Binder mutations against an iron chaperone from Ruoffia tabacinasalis

A tryptophan on a loop was the most distinctive residue of the binding site on the target, an iron chaperone from Ruoffia tabacinasalis. The starting design, a helical minibinder of 70 residues, gathered side chains from its third, fourth and fifth helices around that ring. All structures and binding changes described here were computed, and none was confirmed by measurement.

Target sequence: METFEEYLNTMGDPEHKEKLTEILVWVKEHYPNLNTRIAWNQPMFTNEGTYIIGFSHSKGHISLAPEVKPIKEFKEEIEALGLSHTNNIIRIKWTDPTPFSLIDTLIKYNLEDKAGYTKFWR

Starting binder: NNEEENYTEEQRRILRRYKRRLRRALRRGDLRRAARLFKELPEINVDLWWAALQWVAQTFGPEELDELLV

Predicted starting complex, target first:
């Protein structure tokens, strides 16, 4: 699997596919300088070789994976939106409204915090 | 321990088992086995795979993860 289109085409539920497609397209449109990559069959966005944010899906939700640091930084905002999270993923239930403002905040934070970063993982 | 607070008991047990297996493989330099373990986790539960990925980066360094990218 090499492209986001191939990844999305593995999804069996058309409404789930539409929701995750909308998110991935939104990120590409708002952050056109990010590169895209599939790693371990998961869609990822990178900037100059460093990981910025990744996504996965399961039966109950989409997972946002911005690394540990932004989740710790924005913990109160995440919880105020009613979103469950671990230390390193944020869960978006299929029935939740997509939190585009949070996604924007996470990407902006990582672009700033990882400016000049040369390793893939932080 | 915030990571464990947001998992079920079954998920915590699986994650602990995979952490032990990953630690053993990585300490021995058995990158083929570590990569195989990393490919197994998403099929079980992709959220646990994200957790294992971050744990490897924190425990062994982020460069160790680069060697597992295949």
């Amino acid at each position: 699997m090499e492209t986001f289109e191939e990844y999305l085409n593995t999804m069996g539920d058309p409404e789930h596919k539409e929701k995750l497609t909308e998110i991935l397209v939104w990120v590409k449109e708002h952050y056109p300088n990010l590169n895209t990559r599939i790693a371990w069959n998961q869609p990822m966005f990178t900037n100059e070789g460093t990981y910025i944010i990744g996504f996965s899906h399961s039966k109950g939700h989409i997972s946002l994976a911005p690394e540990v640091k932004p989740i710790k930084e924005f913990k109160e905002e995440i919880e105020a939106l009613g979103l469950s999270h671990t230390n390193n993923i944020i869960r978006i239930k299929w029935t939740d409204p997509t939190p585009f403002s949070l996604i924007d905040t996470l990407i902006k934070y990582n672009l700033e915090d990882k400016a000049g970063y040369t390793k893939f993982w932080r | 321990n915030n990571e464990e607070e947001n998992y079920t008991e079954e998920q915590r047990r699986i994650l602990r088992r995979y952490k032990r297996r990953l630690r053993r493989a990585l300490r021995r330099g058995d990158l083929r086995r570590a990569a195989r373990l990393f490919k197994e986790l998403p099929e079980i539960n992709v959220d646990l795979w994200w957790a294992a990925l971050q744990w490897v980066a924190q425990t062994f360094g982020p460069e160790e993860l680069d060697e597992l990218l295949v």

The tryptophan was the target's W40. Nearby, binder helix 4 lay across the target's strands, while helix 5 met the target loop carrying K119, F120 and W121. Each round mutated the parent, meaning the best binder up to that point.

1. The first round combined A35N and Q54E. A35, on helix 3, had no steady contact, and Q54, on helix 4, rested against the target's V68 and N88. Scoring the pair suggested better binding, and the variant became the parent. N35 formed a hydrogen bond to target W40, while E54 stayed against target V68 and bonded to N87. Binder D66 also gained a bond to the backbone of target F120, although binder N6 lost its bonds to target H85 and R91. The new polar contacts may have outweighed those losses, but neither mutation could be credited alone.

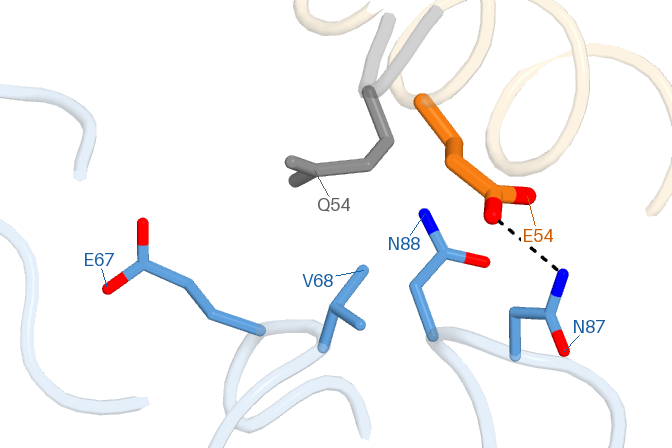
Q54E, with the old side chain in gray, the new one in orange, and target E67, V68, N87 and N88 in blue. Throughout, dashed lines are the polar contacts of just the one model drawn; the text follows the consensus of the predictions, so the two can differ.

2. Next came N35A, P62A and E63D. N35 had bonded to target W40, P62 had leaned on target W121 and R122, and E63 had made a salt bridge with target K119. Against the target, these mutations made for a worse predicted binder, and the parent stayed. A35 lost the bond and A62 only grazed its neighbors, though D63 kept the salt bridge. Binder D66 also let go of the target backbone. Shortening these side chains probably loosened the hold on both tryptophan loops.

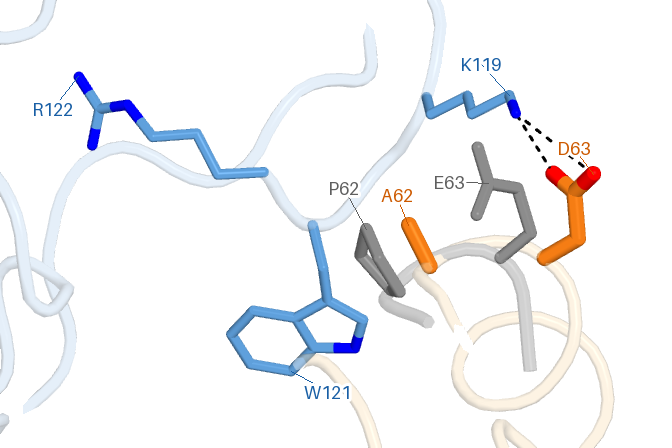
P62A and E63D beside target K119, W121 and R122.

3. D47N was paired with D66L. D47, on helix 4, had hydrogen-bonded to target H61 and S63, touched I89 and formed a salt bridge with R91. D66, on helix 5, had bonded to the backbone of target F120 and W121. The variant's predicted grip was far looser than before, and it was dropped. It could not be placed reliably on the target, so any explanation rested on chemistry: asparagine lacks the charge to pair with arginine, and a leucine side chain cannot hydrogen-bond.

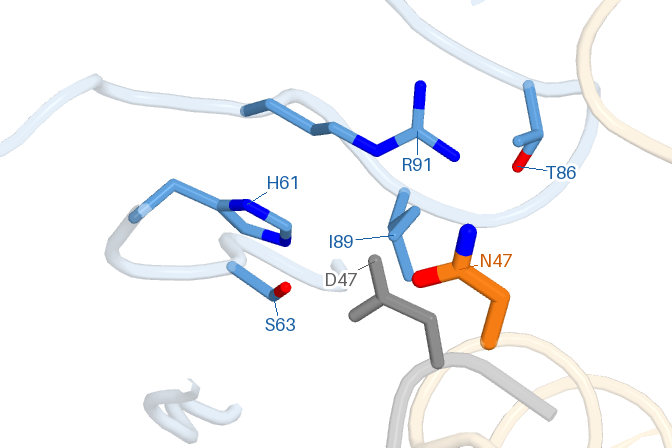
D47N with target H61, S63, T86, I89 and R91.

4. Y7F removed the hydroxyl from a binder loop residue that had only brushed target T86 and R91. The variant's computed affinity about matched that of the parent, which was retained. F7 settled against target T86, and binder N6 gained hydrogen bonds to target S84 and R91, while binder N35 lost its bond to target W40. The hydroxyl appeared to contribute little.

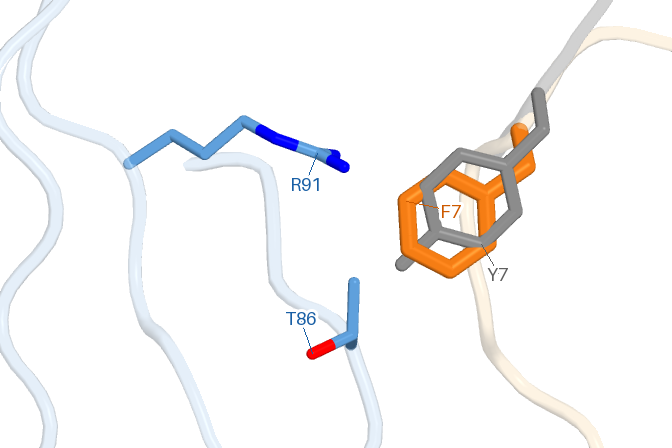
Y7F next to target T86 and R91.

5. W49D and E54T both altered helix 4. W49 had lain against target W40 and Q42, and E54 had touched target V68 and bonded to N87. What the pair produced in the prediction was much weaker binding, so neither was kept. D49 hydrogen-bonded to target Q42 and T54 to target N88, but position 49 no longer reached target W40, and binder L53 came off target W121. New hydrogen bonds apparently could not repay the lost nonpolar contact, especially with a carboxylate put where a large ring had been.

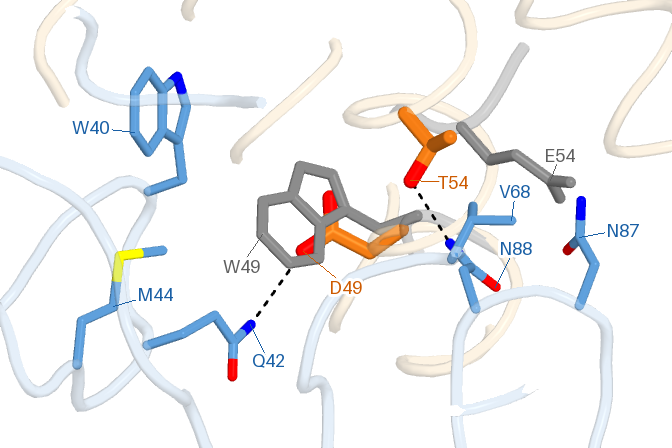
W49D and E54T among target W40, Q42, M44, V68, N87 and N88.

6. This round brought together F38Y, D47S and D66E. F38, on helix 3, had pressed on target W40, D47 had engaged target H61, S63 and R91, and D66 had held the backbone of target F120 and W121. Scoring the variant suggested far poorer binding, and the parent stood. No trustworthy bound arrangement emerged. Removing the charge at position 47 was again a plausible cause, but as in round 3, position 66 changed with it, and F38Y may have added to the cost.

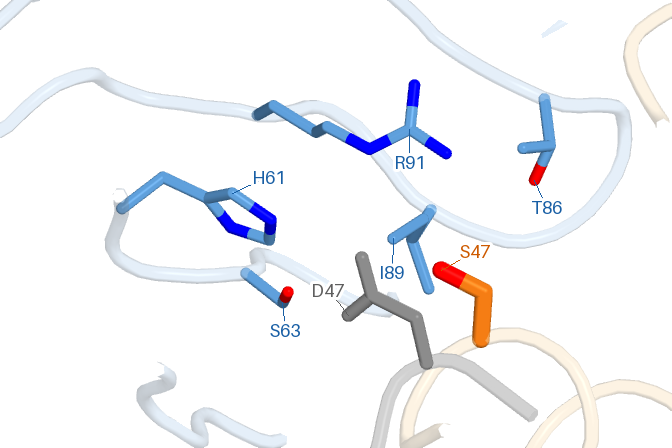
D47S with target H61, S63, T86, I89 and R91.

7. W49V, W50G and A51N changed consecutive residues of helix 4. W49 had contacted target W40 and Q42, and A51 had skimmed target N88. W50 had sat on target A65 and I89, bonding to S56 and, through its own backbone, to N88. The modelled grip was much looser than before, and the variant was discarded. Its position on the target was too uncertain to yield contacts. Losing both indoles presumably stripped away much of the binding surface, and glycine may also have destabilized the helix.

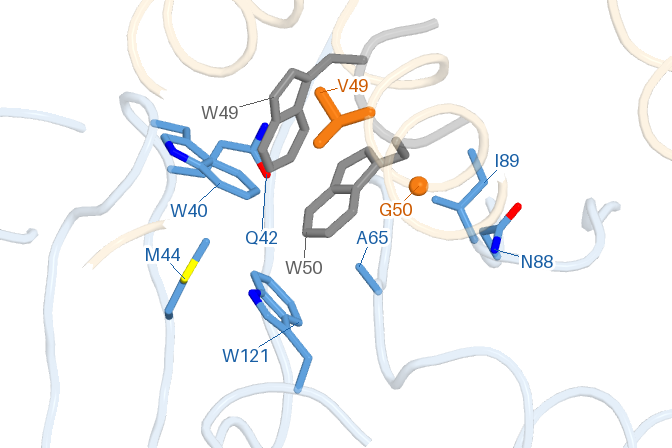
W49V and W50G with target W40, Q42, M44, A65, N88, I89 and W121.

8. F38Y was tried with A51V and L68Y. F38 and L68, the latter on helix 5, had both lain against target W40, while A51 had only just reached target N88. Against the target, the combination made for a far worse predicted binder and was not carried forward. Y38 scarcely met target W40, Y68 had no lasting contact, and V51 remained marginal. Binder N35, W50 and E54 also lost hydrogen bonds. The larger, more polar tyrosines may have fitted poorly around the target's tryptophan.

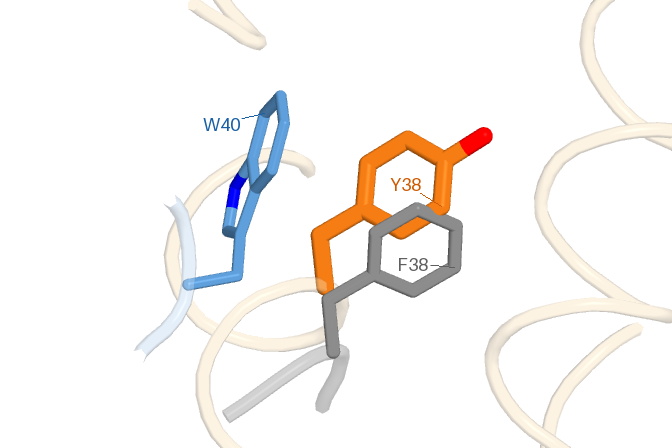
F38Y beside target W40.

9. N6G accompanied W50Y. N6, on helix 1, had touched target T86, and W50 had covered target A65 and I89 while bonding to S56 and N88. Predicted affinity was roughly level with the parent's, so the parent remained. G6 made no steady contact, but Y50 preserved the tryptophan's hydrogen bonds and packing and also leaned on target S56 and S63. Tyrosine, another aromatic with a hydrogen-bond donor, seemed an adequate substitute.

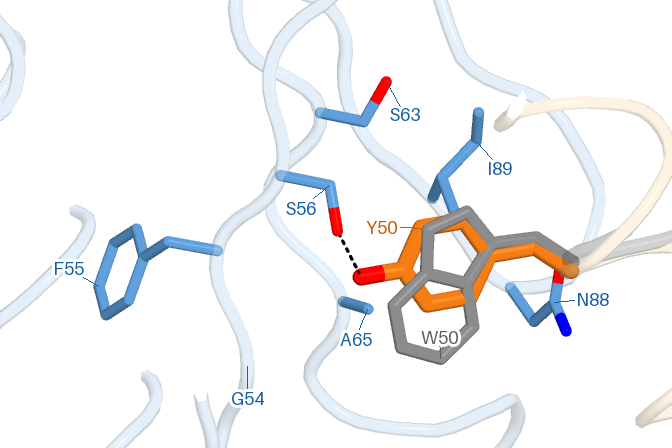
W50Y with target G54, F55, S56, S63, A65, N88 and I89.

10. F38Y was then made alone, adding a hydroxyl to a ring that had rested on target W40. What it produced was weaker predicted binding, and it was set aside. Y38 had no stable contact with the target, and binder N35 and L68 lost their hold on target W40 too. The hydroxyl probably disturbed the whole cluster around that indole, which could account for part of the larger losses in rounds 6 and 8.

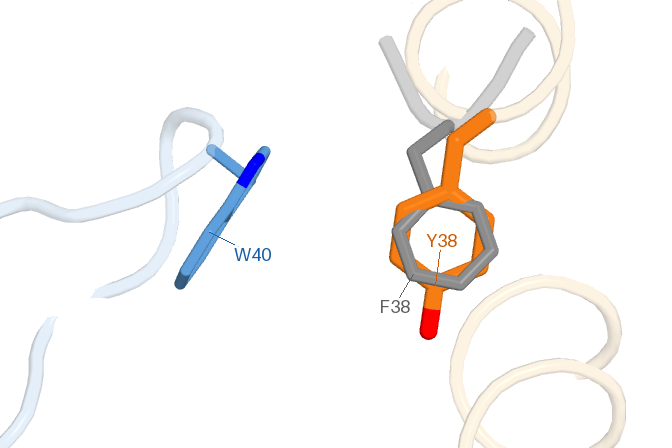
The single mutation F38Y and target W40.

11. N1Q, Y7E and E54R came together. N1 had grazed target N87, Y7 had grazed target T86 and R91, and E54 had contacted target V68 and bonded to N87. Scoring these mutations suggested much poorer binding, leaving the parent in place. Q1 and E7 made no steady contacts, yet R54 found a salt bridge with target E67 and a bond to the backbone of R122. Binder D66 lost its bond to target W121, and binder L68 left target W40. With gains as well as losses, the contacts did not readily explain so large a drop.

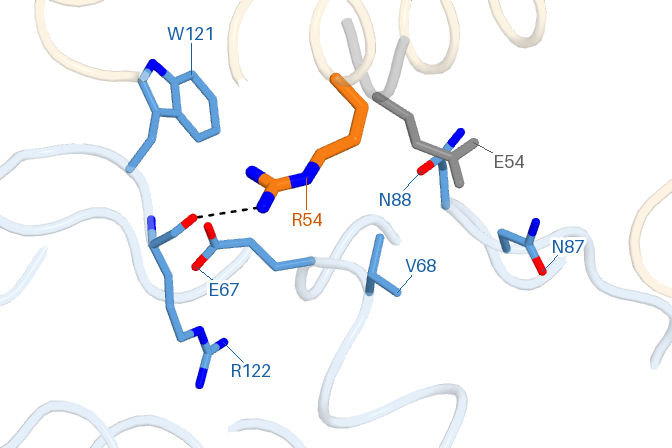
E54R among target E67, V68, N87, N88, W121 and R122.

12. L65E put an acid on helix 5 where leucine had lain against target W121. Against the target, it made for a worse binder in the prediction and was not kept. E65 still touched that tryptophan, but the binder shifted, and its N35, W50 and E54 lost hydrogen bonds to target W40, N88 and N87, respectively. A carboxylate, which is costly to take out of water, was probably a poorer partner for the indole.

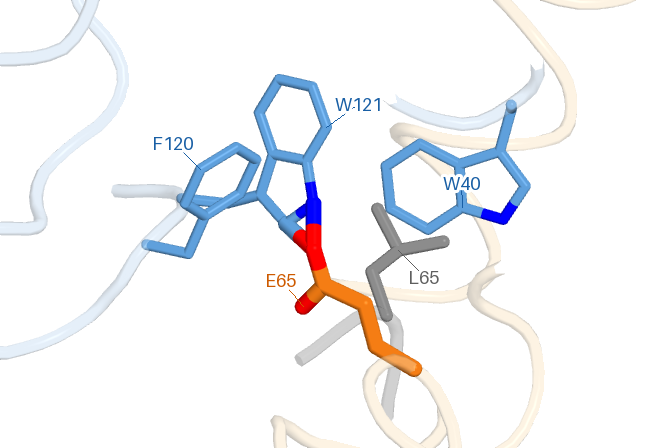
L65E with target W40, F120 and W121.

13. W49M replaced the helix 4 tryptophan that had contacted target W40 and Q42. The variant's predicted grip was tighter than before, and it became the parent. M49 stayed against target Q42, while binder V46 gained contact with that same residue and binder W50 reached target Y51. A slimmer, flexible side chain that was still nonpolar may have let its neighbors seat more closely.

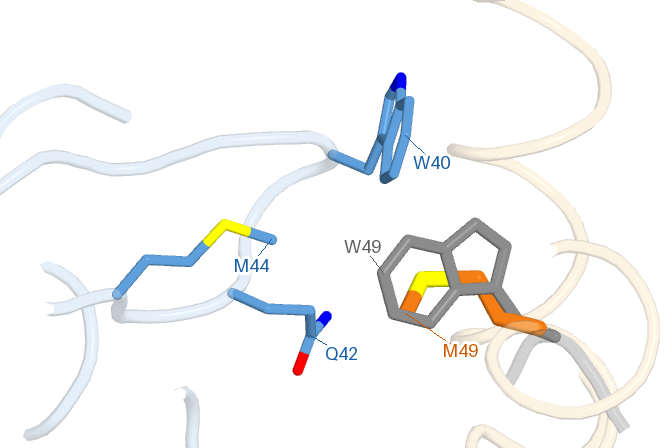
W49M beside target W40, Q42 and M44.

14. E54L exchanged a glutamate that, in the new parent, had rested on target V68 and N88. Computed affinity was about equal to the parent's, and E54 was retained. Leucine touched the same target residues, suggesting that in this setting the side chain served mainly for packing and its charge was dispensable.

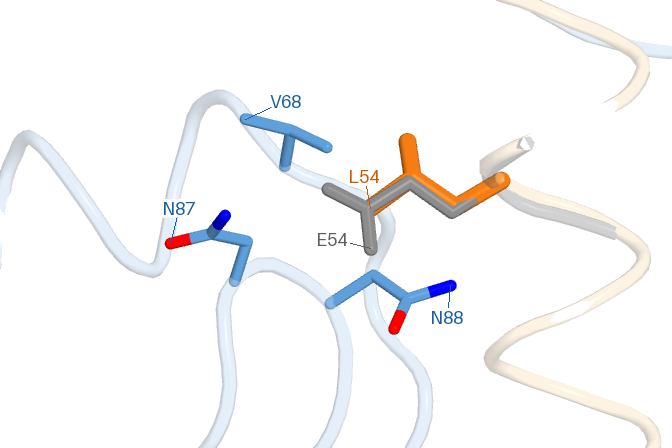
E54L with target V68, N87 and N88.

15. Y7F and W50Y returned alongside D47E. Y7 had brushed target T86 and R91, and D47 had engaged target H61, S63, I89 and R91. W50 had lain on target M44, Y51, A65 and I89, with bonds to S56 and N88. What the combination produced was tighter predicted binding, and all three mutations were carried forward. E47 kept the aspartate's hydrogen bonds and salt bridge and added packing against target S63. Y50 gave up the bond to target S56 but reached W121, which binder E54 and A57 now also contacted, and F7 had no steady partner. Since Y7F and W50Y had appeared in neutral rounds, the longer acid was a tempting explanation, but it was never tested alone and the parent had since changed.

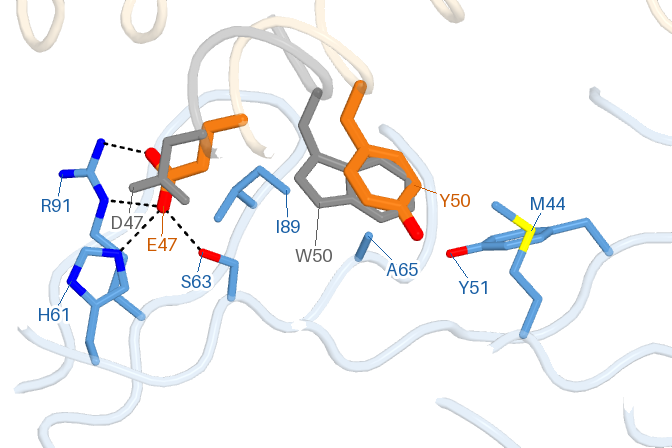
W50Y and D47E with target M44, Y51, H61, S63, A65, I89 and R91.

16. L68K and L69K altered the end of helix 5, where both leucines had touched target W40 and L69 had also met target F120. Scoring the pair suggested far poorer binding, and the parent was kept. The variant found no dependable placement on the target. Charged lysines likely made poor replacements for a hydrophobic patch facing aromatic rings.

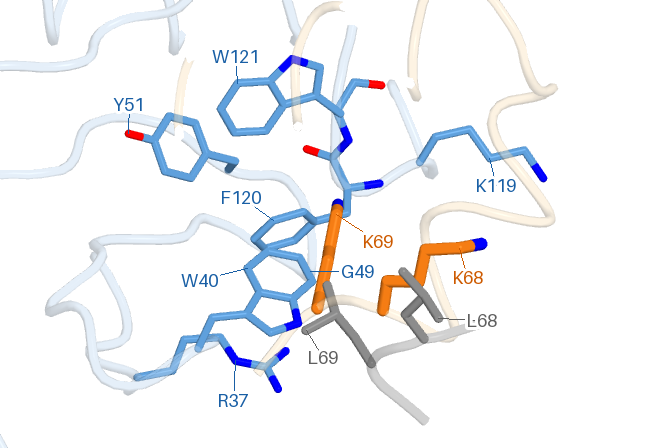
L68K and L69K, laid onto the parent's pose, with target R37, W40, G49, Y51, K119, F120 and W121.

17. E63D and L65I also lay on helix 5, where E63 had leaned on target K119 and L65 on target W121. Against the target, they made for an essentially unchanged predicted binder, and the parent stayed. D63 formed a salt bridge with target K119, and I65 touched target F120 as well as W121. Preserving the acidic and nonpolar character of these positions seemed sufficient, and the added contacts brought no evident gain.

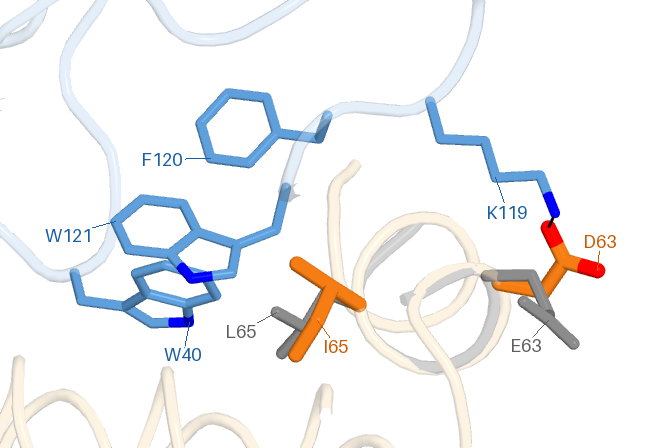
L65I and E63D with target W40, K119, F120 and W121.

The best design overall came from round 15. It carried Y7F, A35N, D47E, W49M, W50Y and Q54E, had a confidently modelled interface, and was predicted to bind far better than the starting design.

Final binder: NNEEENFTEEQRRILRRYKRRLRRALRRGDLRRANRLFKELPEINVELMYAALEWVAQTFGPEELDELLV

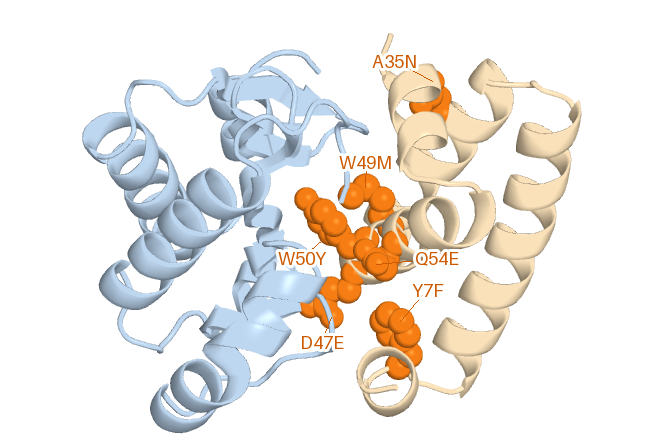
The whole final complex, with the target in pale blue, the binder in pale orange, and side chains that differ from the start as orange spheres.

Along binder helix 4, the predictions favored an acid at position 47, facing target H61, S63 and R91, and an aromatic ring at 50, lying over target A65 and I89. The best design used glutamate and tyrosine there. Methionine was preferred to tryptophan at binder position 49, and position 54 accepted either glutamate or leucine beside target V68.

Around the target's tryptophans, the predictions favored mostly nonpolar partners: binder F38, L68 and L69 against target W40, leucine or isoleucine at binder position 65 against target W121, and binder L53, which was never varied, touching both. Hydrogen bonds from binder N35 and D66 accompanied this packing, although their separate worth was not established.

The clearest things to avoid, each tested alone, were tyrosine at binder position 38 and glutamate at 65. With less certainty, because the mutations came in groups, the predictions also disfavored removing the acid at 47 or the ring at 50, and placing aspartate at 49, threonine or arginine at 54, or lysines at 68 and 69. New polar contacts did not rescue predicted binding in variants that lost packing around target W40.